The target is uL29, a protein of the large subunit of the bacterial ribosome. The site is a largely helical surface, with acidic side chains toward the N-terminus and a cluster of lysines and arginines farther along the chain.

Target sequence: MNADELRSLEVVDLEAKVKALEEDLFKVRFQHATAQLSDTSKIGKAKRLLARARTLLAERKAAAAS

The binder is an antibody Fv, and its starting sequences are: VH: EVQLVESGGGLVQPGGSLRLSCAASGYTFSLHSIHWVRQAPGKGLEWVGMILPASRLIRFNPNFKDRFTISADTSKNTAYLQMNSLRAEDTAVYYCATTEDSYNAFAYWGQGTLVTVSS VL: DIQMTQSPSSLSASVGDRVTITCKSSQSIYDDDDDDDDLAWYQQKPGKAPKLLIYWADSLESGVPSRFSGSGSGTDFTLTISSLQPEDFATYYCQQYYSNPRTFGQGTKVEIK

Every structure and binding outcome described here comes from computation, with nothing measured. Binder residues carry H: for the heavy chain or L: for the light chain, while target residues have no prefix. Numbering runs sequentially along each chain and follows no antibody scheme.

Each mutant is made from, and compared with, the best design so far, called the reference. At first, this is the starting design.

## Mutant 1

Is H:S55I + H:N104Y + L:S59D predicted to bind less well than the reference? Yes, far less well.

In the reference, H:S55 in CDR-H2 hydrogen-bonds to S8 and rests against S8 and L9. H:N104 in CDR-H3 hydrogen-bonds to the M1 backbone, and L:S59 in CDR-L2 grazes K42. Isoleucine cannot make serine's hydrogen bond, but the mutant cannot be placed reliably on the target, and no single replacement can be blamed.

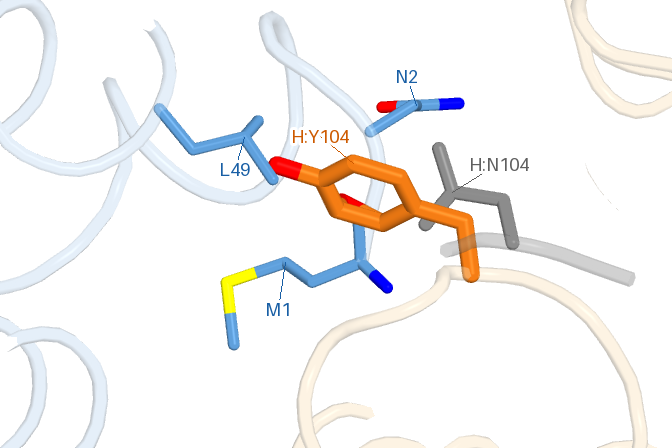
H:N104Y is shown near M1, N2 and L49, with the old side chain gray, the new one orange and target residues blue. The close-ups each come from a single predicted structure, whose polar contacts are dashed; a bond that most other predictions lack is treated as absent in the text.

## Mutant 2

In which direction does H:L31V push predicted binding? Downward.

H:L31 in CDR-H1 lies against D13 and A16. The shorter valine reaches only D13, suggesting that leucine's length matters. Elsewhere, L:D34 loses its bonds to R48 and R52, which may contribute.

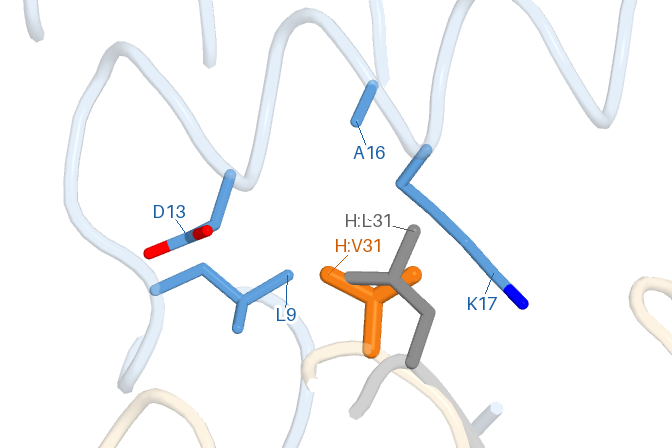
H:L31V is shown with L9, D13, A16 and K17.

## Mutant 3

Is H:L31V + H:A54Q + H:S55R modelled as a stronger or weaker binder? Much weaker.

Besides shortening H:L31, this mutant enlarges the small CDR-H2 residues that sit against D13 (H:A54) and against S8 and L9 (H:S55). Crowding is plausible, but no dependable binding arrangement emerges to confirm it.

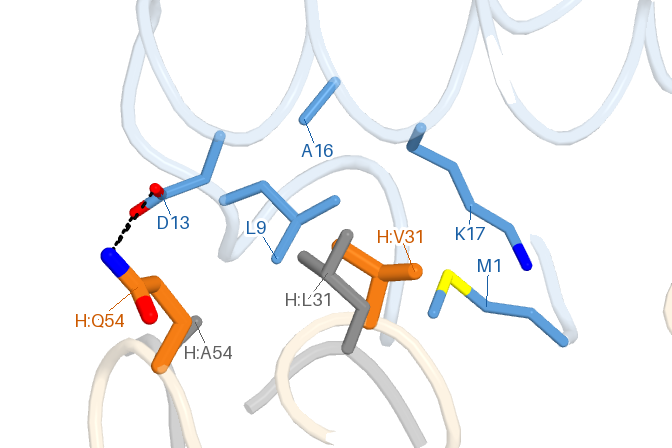
H:L31V and H:A54Q are shown with M1, L9, D13, A16 and K17.

## Mutant 4

Would you keep H:R59E or drop it? Either would do, as predicted binding hardly shifts. The reference stays.

H:R59 in CDR-H2 forms a salt bridge with D4. Glutamate makes no lasting contact, and nearby H:L52 and H:L57 lose touch with L9 and D4, respectively. Since even a charge reversal is tolerated, the bridge probably contributes little.

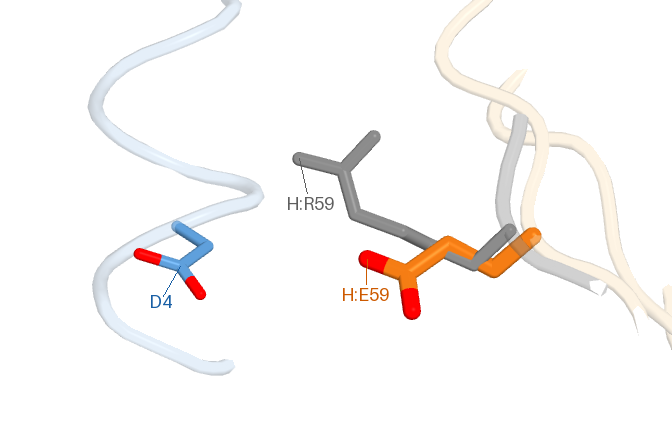
H:R59E is shown with D4.

## Mutant 5

Is there any predicted binding penalty from H:S55Y? Yes, a large one.

This replacement alone leaves the binder without a reliable position on the target. Serine fits closely against S8 and L9 while bonding to S8, and a bulky aromatic ring probably cannot fit the same space.

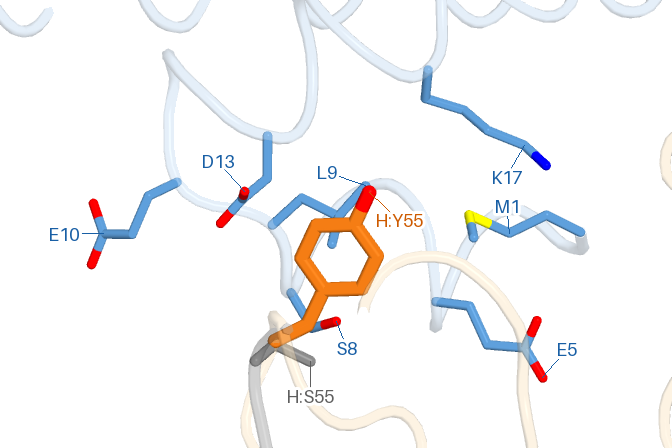
H:S55Y, laid onto the reference pose, is shown with M1, E5, S8, L9, E10, D13 and K17.

## Mutant 6

What does H:L31H + H:R59K + H:N104W do to modelled binding? It impairs it severely.

The binder shifts. H:H31 leaves D13 and A16 for A20 and a backbone hydrogen bond with K17. H:K59 bonds to S8 in place of D4. H:W104 spreads over M1, N2, L49 and R52 but lacks asparagine's hydrogen bond. Meanwhile H:L52 loses E5 and L9, and H:A54 loses D13. The new contacts apparently do not make up for the original fit.

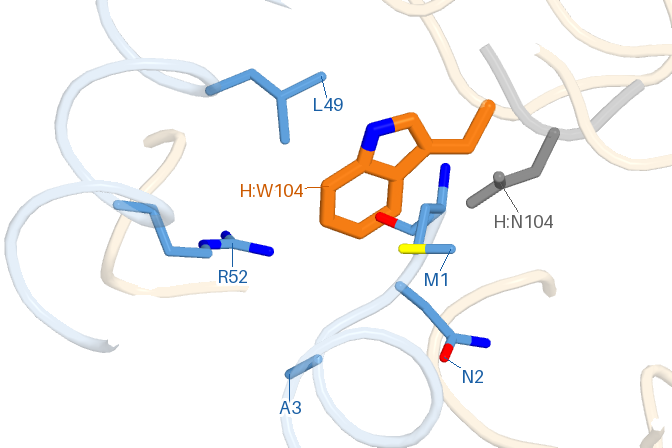
H:N104W is shown with M1, N2, A3, L49 and R52.

## Mutant 7

Would L:S59W be expected to bind less well than the reference? Yes, less well.

Serine only brushes K42, whereas tryptophan lies against S41, K42 and K45. CDR-L1 also rearranges: the backbone hydrogen bond of L:D34 moves from R48 to K45, and L:D35 pairs with R48. These contacts do not explain the decline, but they show that touching more of the target need not help.

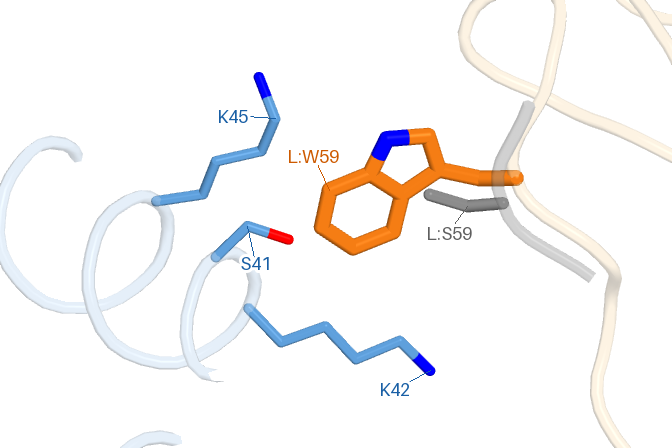
L:S59W is shown with S41, K42 and K45.

## Mutant 8

Which way does H:L31F move predicted binding? Down.

Phenylalanine keeps leucine's contacts with D13 and A16, but H:L52 loses L9, H:A54 loses D13, and L:D34 loses its hydrogen bond to R48. The ring may nudge neighboring CDR-H2 away. With both valine and phenylalanine faring worse, this position seems sensitive to size and shape.

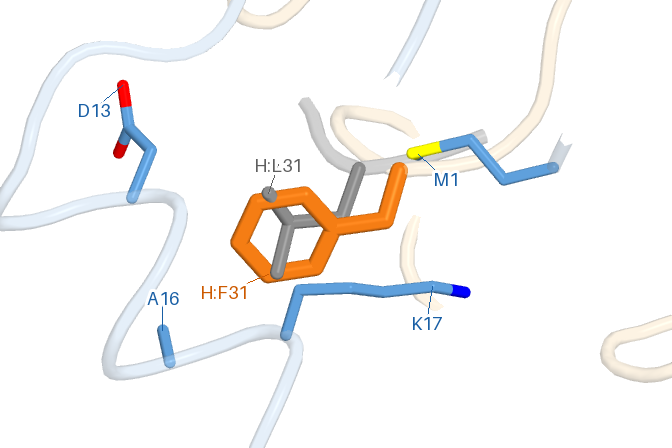
H:L31F is shown with M1, D13, A16 and K17.

## Mutant 9

Is H:L31G + H:R59N + L:W56Y a stronger or weaker binder in the prediction? Far weaker.

Glycine gives up the packing on D13 and A16, and asparagine loses the D4 bridge. In CDR-L2, L:W56 covers K42 and K45, while the smaller tyrosine only skims K45. The L:Y55 hydrogen bond to K42 also disappears. Given the tolerance of H:R59E, lost packing is the likelier cause, although the replacements are not separated.

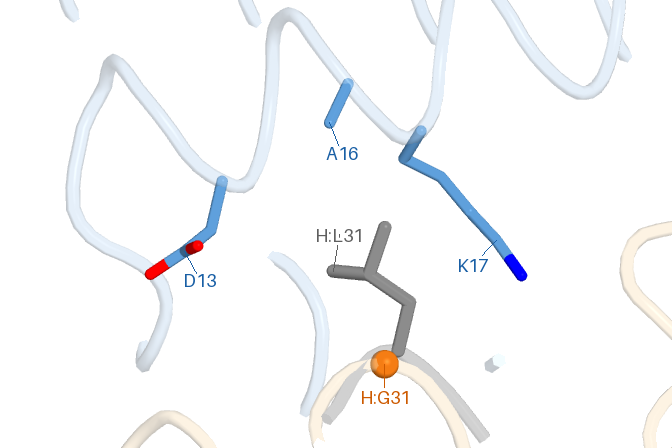
H:L31G is shown with D13, A16 and K17.

## Mutant 10

Would you keep or drop H:S55V + H:D101E + H:N104E? Drop it, as predicted binding suffers.

In CDR-H3, H:D101 forms a salt bridge with K17. Glutamate retains it, adds a backbone hydrogen bond and reaches A20 and D24. Its neighbor H:E100 pairs with K27 but comes close to the like-charged D24. H:E104 still bonds to the M1 backbone, though without packing on M1. H:V55 keeps its packing but loses the S8 hydrogen bond, and H:L52, H:A54 and H:L57 all shed contacts. Losses at these sites may outweigh the gains around K17.

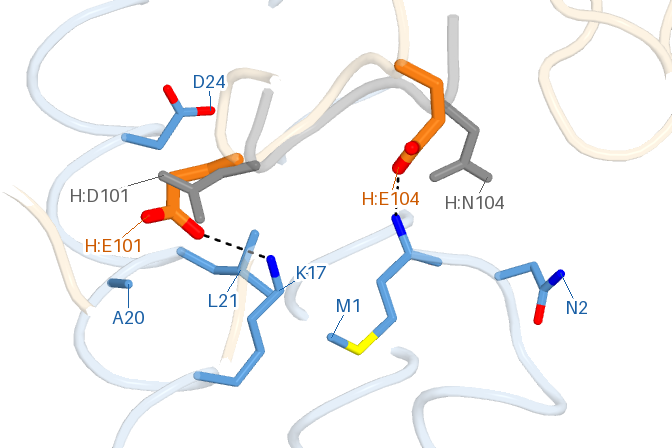
H:D101E and H:N104E are shown with M1, N2, K17, A20, L21 and D24.

## Mutant 11

Does H:S55T + H:I58T + H:N104E carry a predicted penalty? Yes, a heavy one.

Despite its hydroxyl, H:T55 rests on S8 and L9 without serine's hydrogen bond. Position H:58 makes no steady contact before or after. H:E104 bonds to the backbone of M1 and N2 but brings negative charge near E5. CDR-H2 loosens as in the previous mutant, so both a poorer fit and repulsion may contribute.

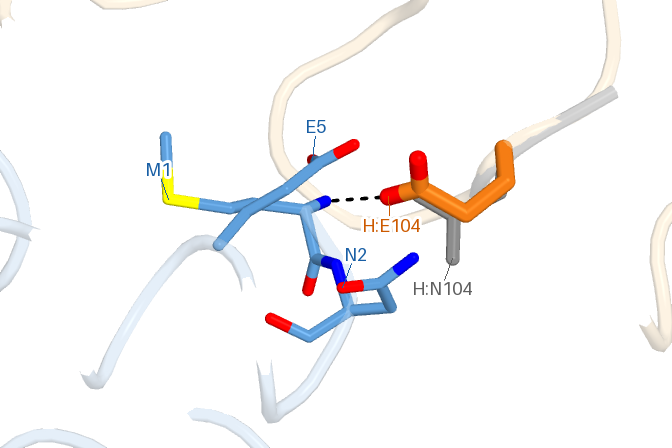
H:N104E is shown with M1, N2 and E5.

## Mutant 12

How does H:S55T + L:D36Y + L:L60H affect computed binding? It weakens it greatly.

In the reference, L:D36 in CDR-L1 lies against K45, and L:L60 in CDR-L2 just reaches K42. The mutant has no trustworthy placement, so its contacts offer no explanation. It does repeat a pattern: every mutant lacking H:S55 fares worse.

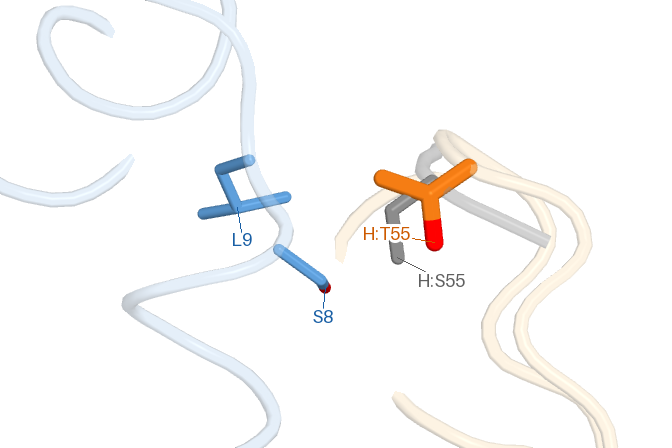
H:S55T is shown with S8 and L9.

## Mutant 13

Is L:D34G predicted to bind less well than the reference? No, about as well, and the reference is retained.

L:D34 makes a salt bridge with R52 and a backbone hydrogen bond with R48. Glycine keeps only glancing contacts, but L:D35 now packs against R48 and forms a salt bridge with it. In this aspartate-rich loop, a neighbor can apparently compensate.

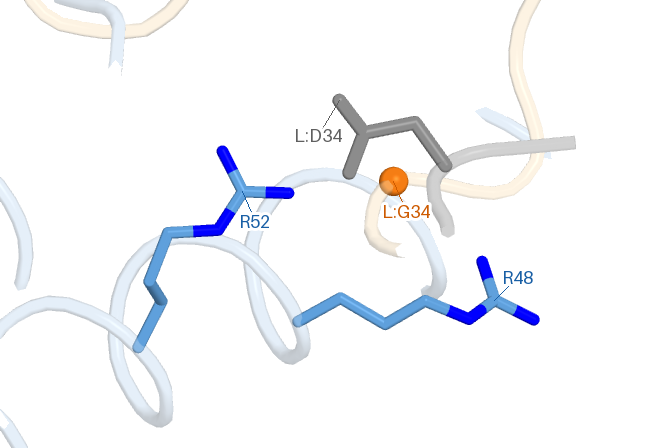
L:D34G is shown with R48 and R52.

## Mutant 14

In which direction does H:D101E push predicted binding? Upward, and this mutant becomes the reference.

Glutamate preserves the K17 salt bridge and adds packing on D24, although L:D34 loses its hydrogen bond to R48. The extra methylene probably lets the side chain lie better along the helix while keeping its charge partner. This suggests that the accompanying replacements were what held back mutant 10.

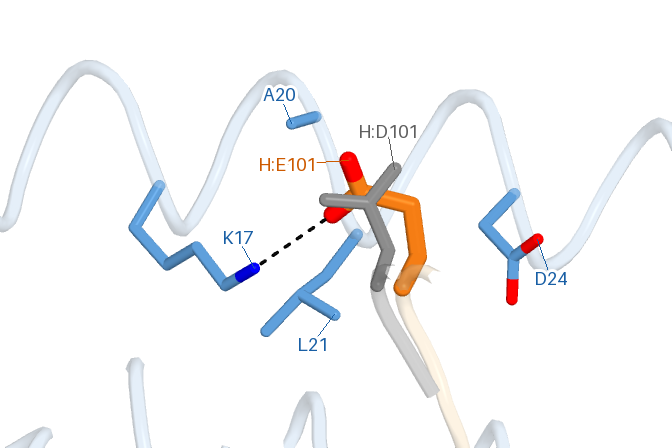
H:D101E is shown with K17, A20, L21 and D24.

## Mutant 15

Is H:Y103F + L:D36G + L:Y55D, added to the new reference, modelled as stronger or weaker? Stronger, and all three replacements are carried forward.

H:Y103 in CDR-H3 has no steady contact, whereas phenylalanine packs on K42 and K45 and makes a backbone-to-backbone hydrogen bond with M1. L:G36 gives up packing and a salt bridge with K45. In the framework, L:D55 loses tyrosine's hydrogen bond to K42. H:E101 gains A20 and a backbone bond with K17, and H:M50 meets E5, while H:L31 loses D13. The smaller light-chain residues may make room for the ring against the lysines' hydrocarbon stems, but no replacement can be credited alone.

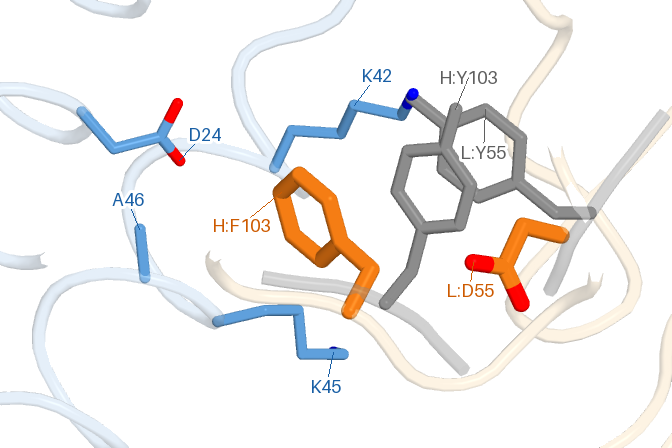
H:Y103F and L:Y55D are shown with D24, K42, K45 and A46.

## What the target wants

The best design is H:D101E + H:Y103F + L:D36G + L:Y55D. It is predicted to bind far better than the starting design, with a confidently modelled interface.

Final sequences: VH: EVQLVESGGGLVQPGGSLRLSCAASGYTFSLHSIHWVRQAPGKGLEWVGMILPASRLIRFNPNFKDRFTISADTSKNTAYLQMNSLRAEDTAVYYCATTEESFNAFAYWGQGTLVTVSS VL: DIQMTQSPSSLSASVGDRVTITCKSSQSIYDDDDDGDDLAWYQQKPGKAPKLLIDWADSLESGVPSRFSGSGSGTDFTLTISSLQPEDFATYYCQQYYSNPRTFGQGTKVEIK

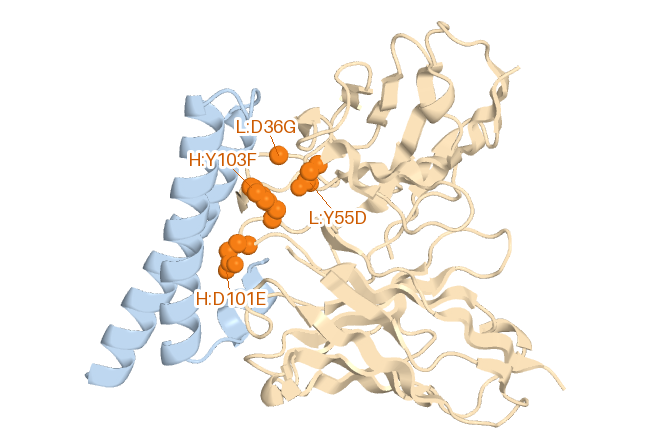
The final complex is shown with the target pale blue, the binder pale orange and the changed side chains as orange spheres.

Along the first helix, the predictions favor a close fit: a small hydrogen-bonding serine at H:55 against S8 and L9, and leucine at H:31 against A16 and K17. H:L52, H:A54 and H:L57 supply the surrounding packing. They also favor glutamate over aspartate at H:101, paired with K17, while the best design keeps the neutral H:N104 bonded to the M1 backbone.

At the basic patch, the favored design sets nonpolar rings against the lysines, with H:F103 on K42 and K45 and L:W56 on K45. Acidic residues meet the positive charges: H:E100 with K27, L:E61 with K42, L:D35 with R48 and L:D34 with R52. Some salt bridges appear dispensable, since H:R59 and L:D34 can each be replaced with little predicted change.

The predictions argue against bulk at H:55 or L:59 and against shrinking or enlarging H:L31. Less certainly, because they were tried only in combinations, other changes at H:55 and acidic or aromatic residues at H:104 are best avoided.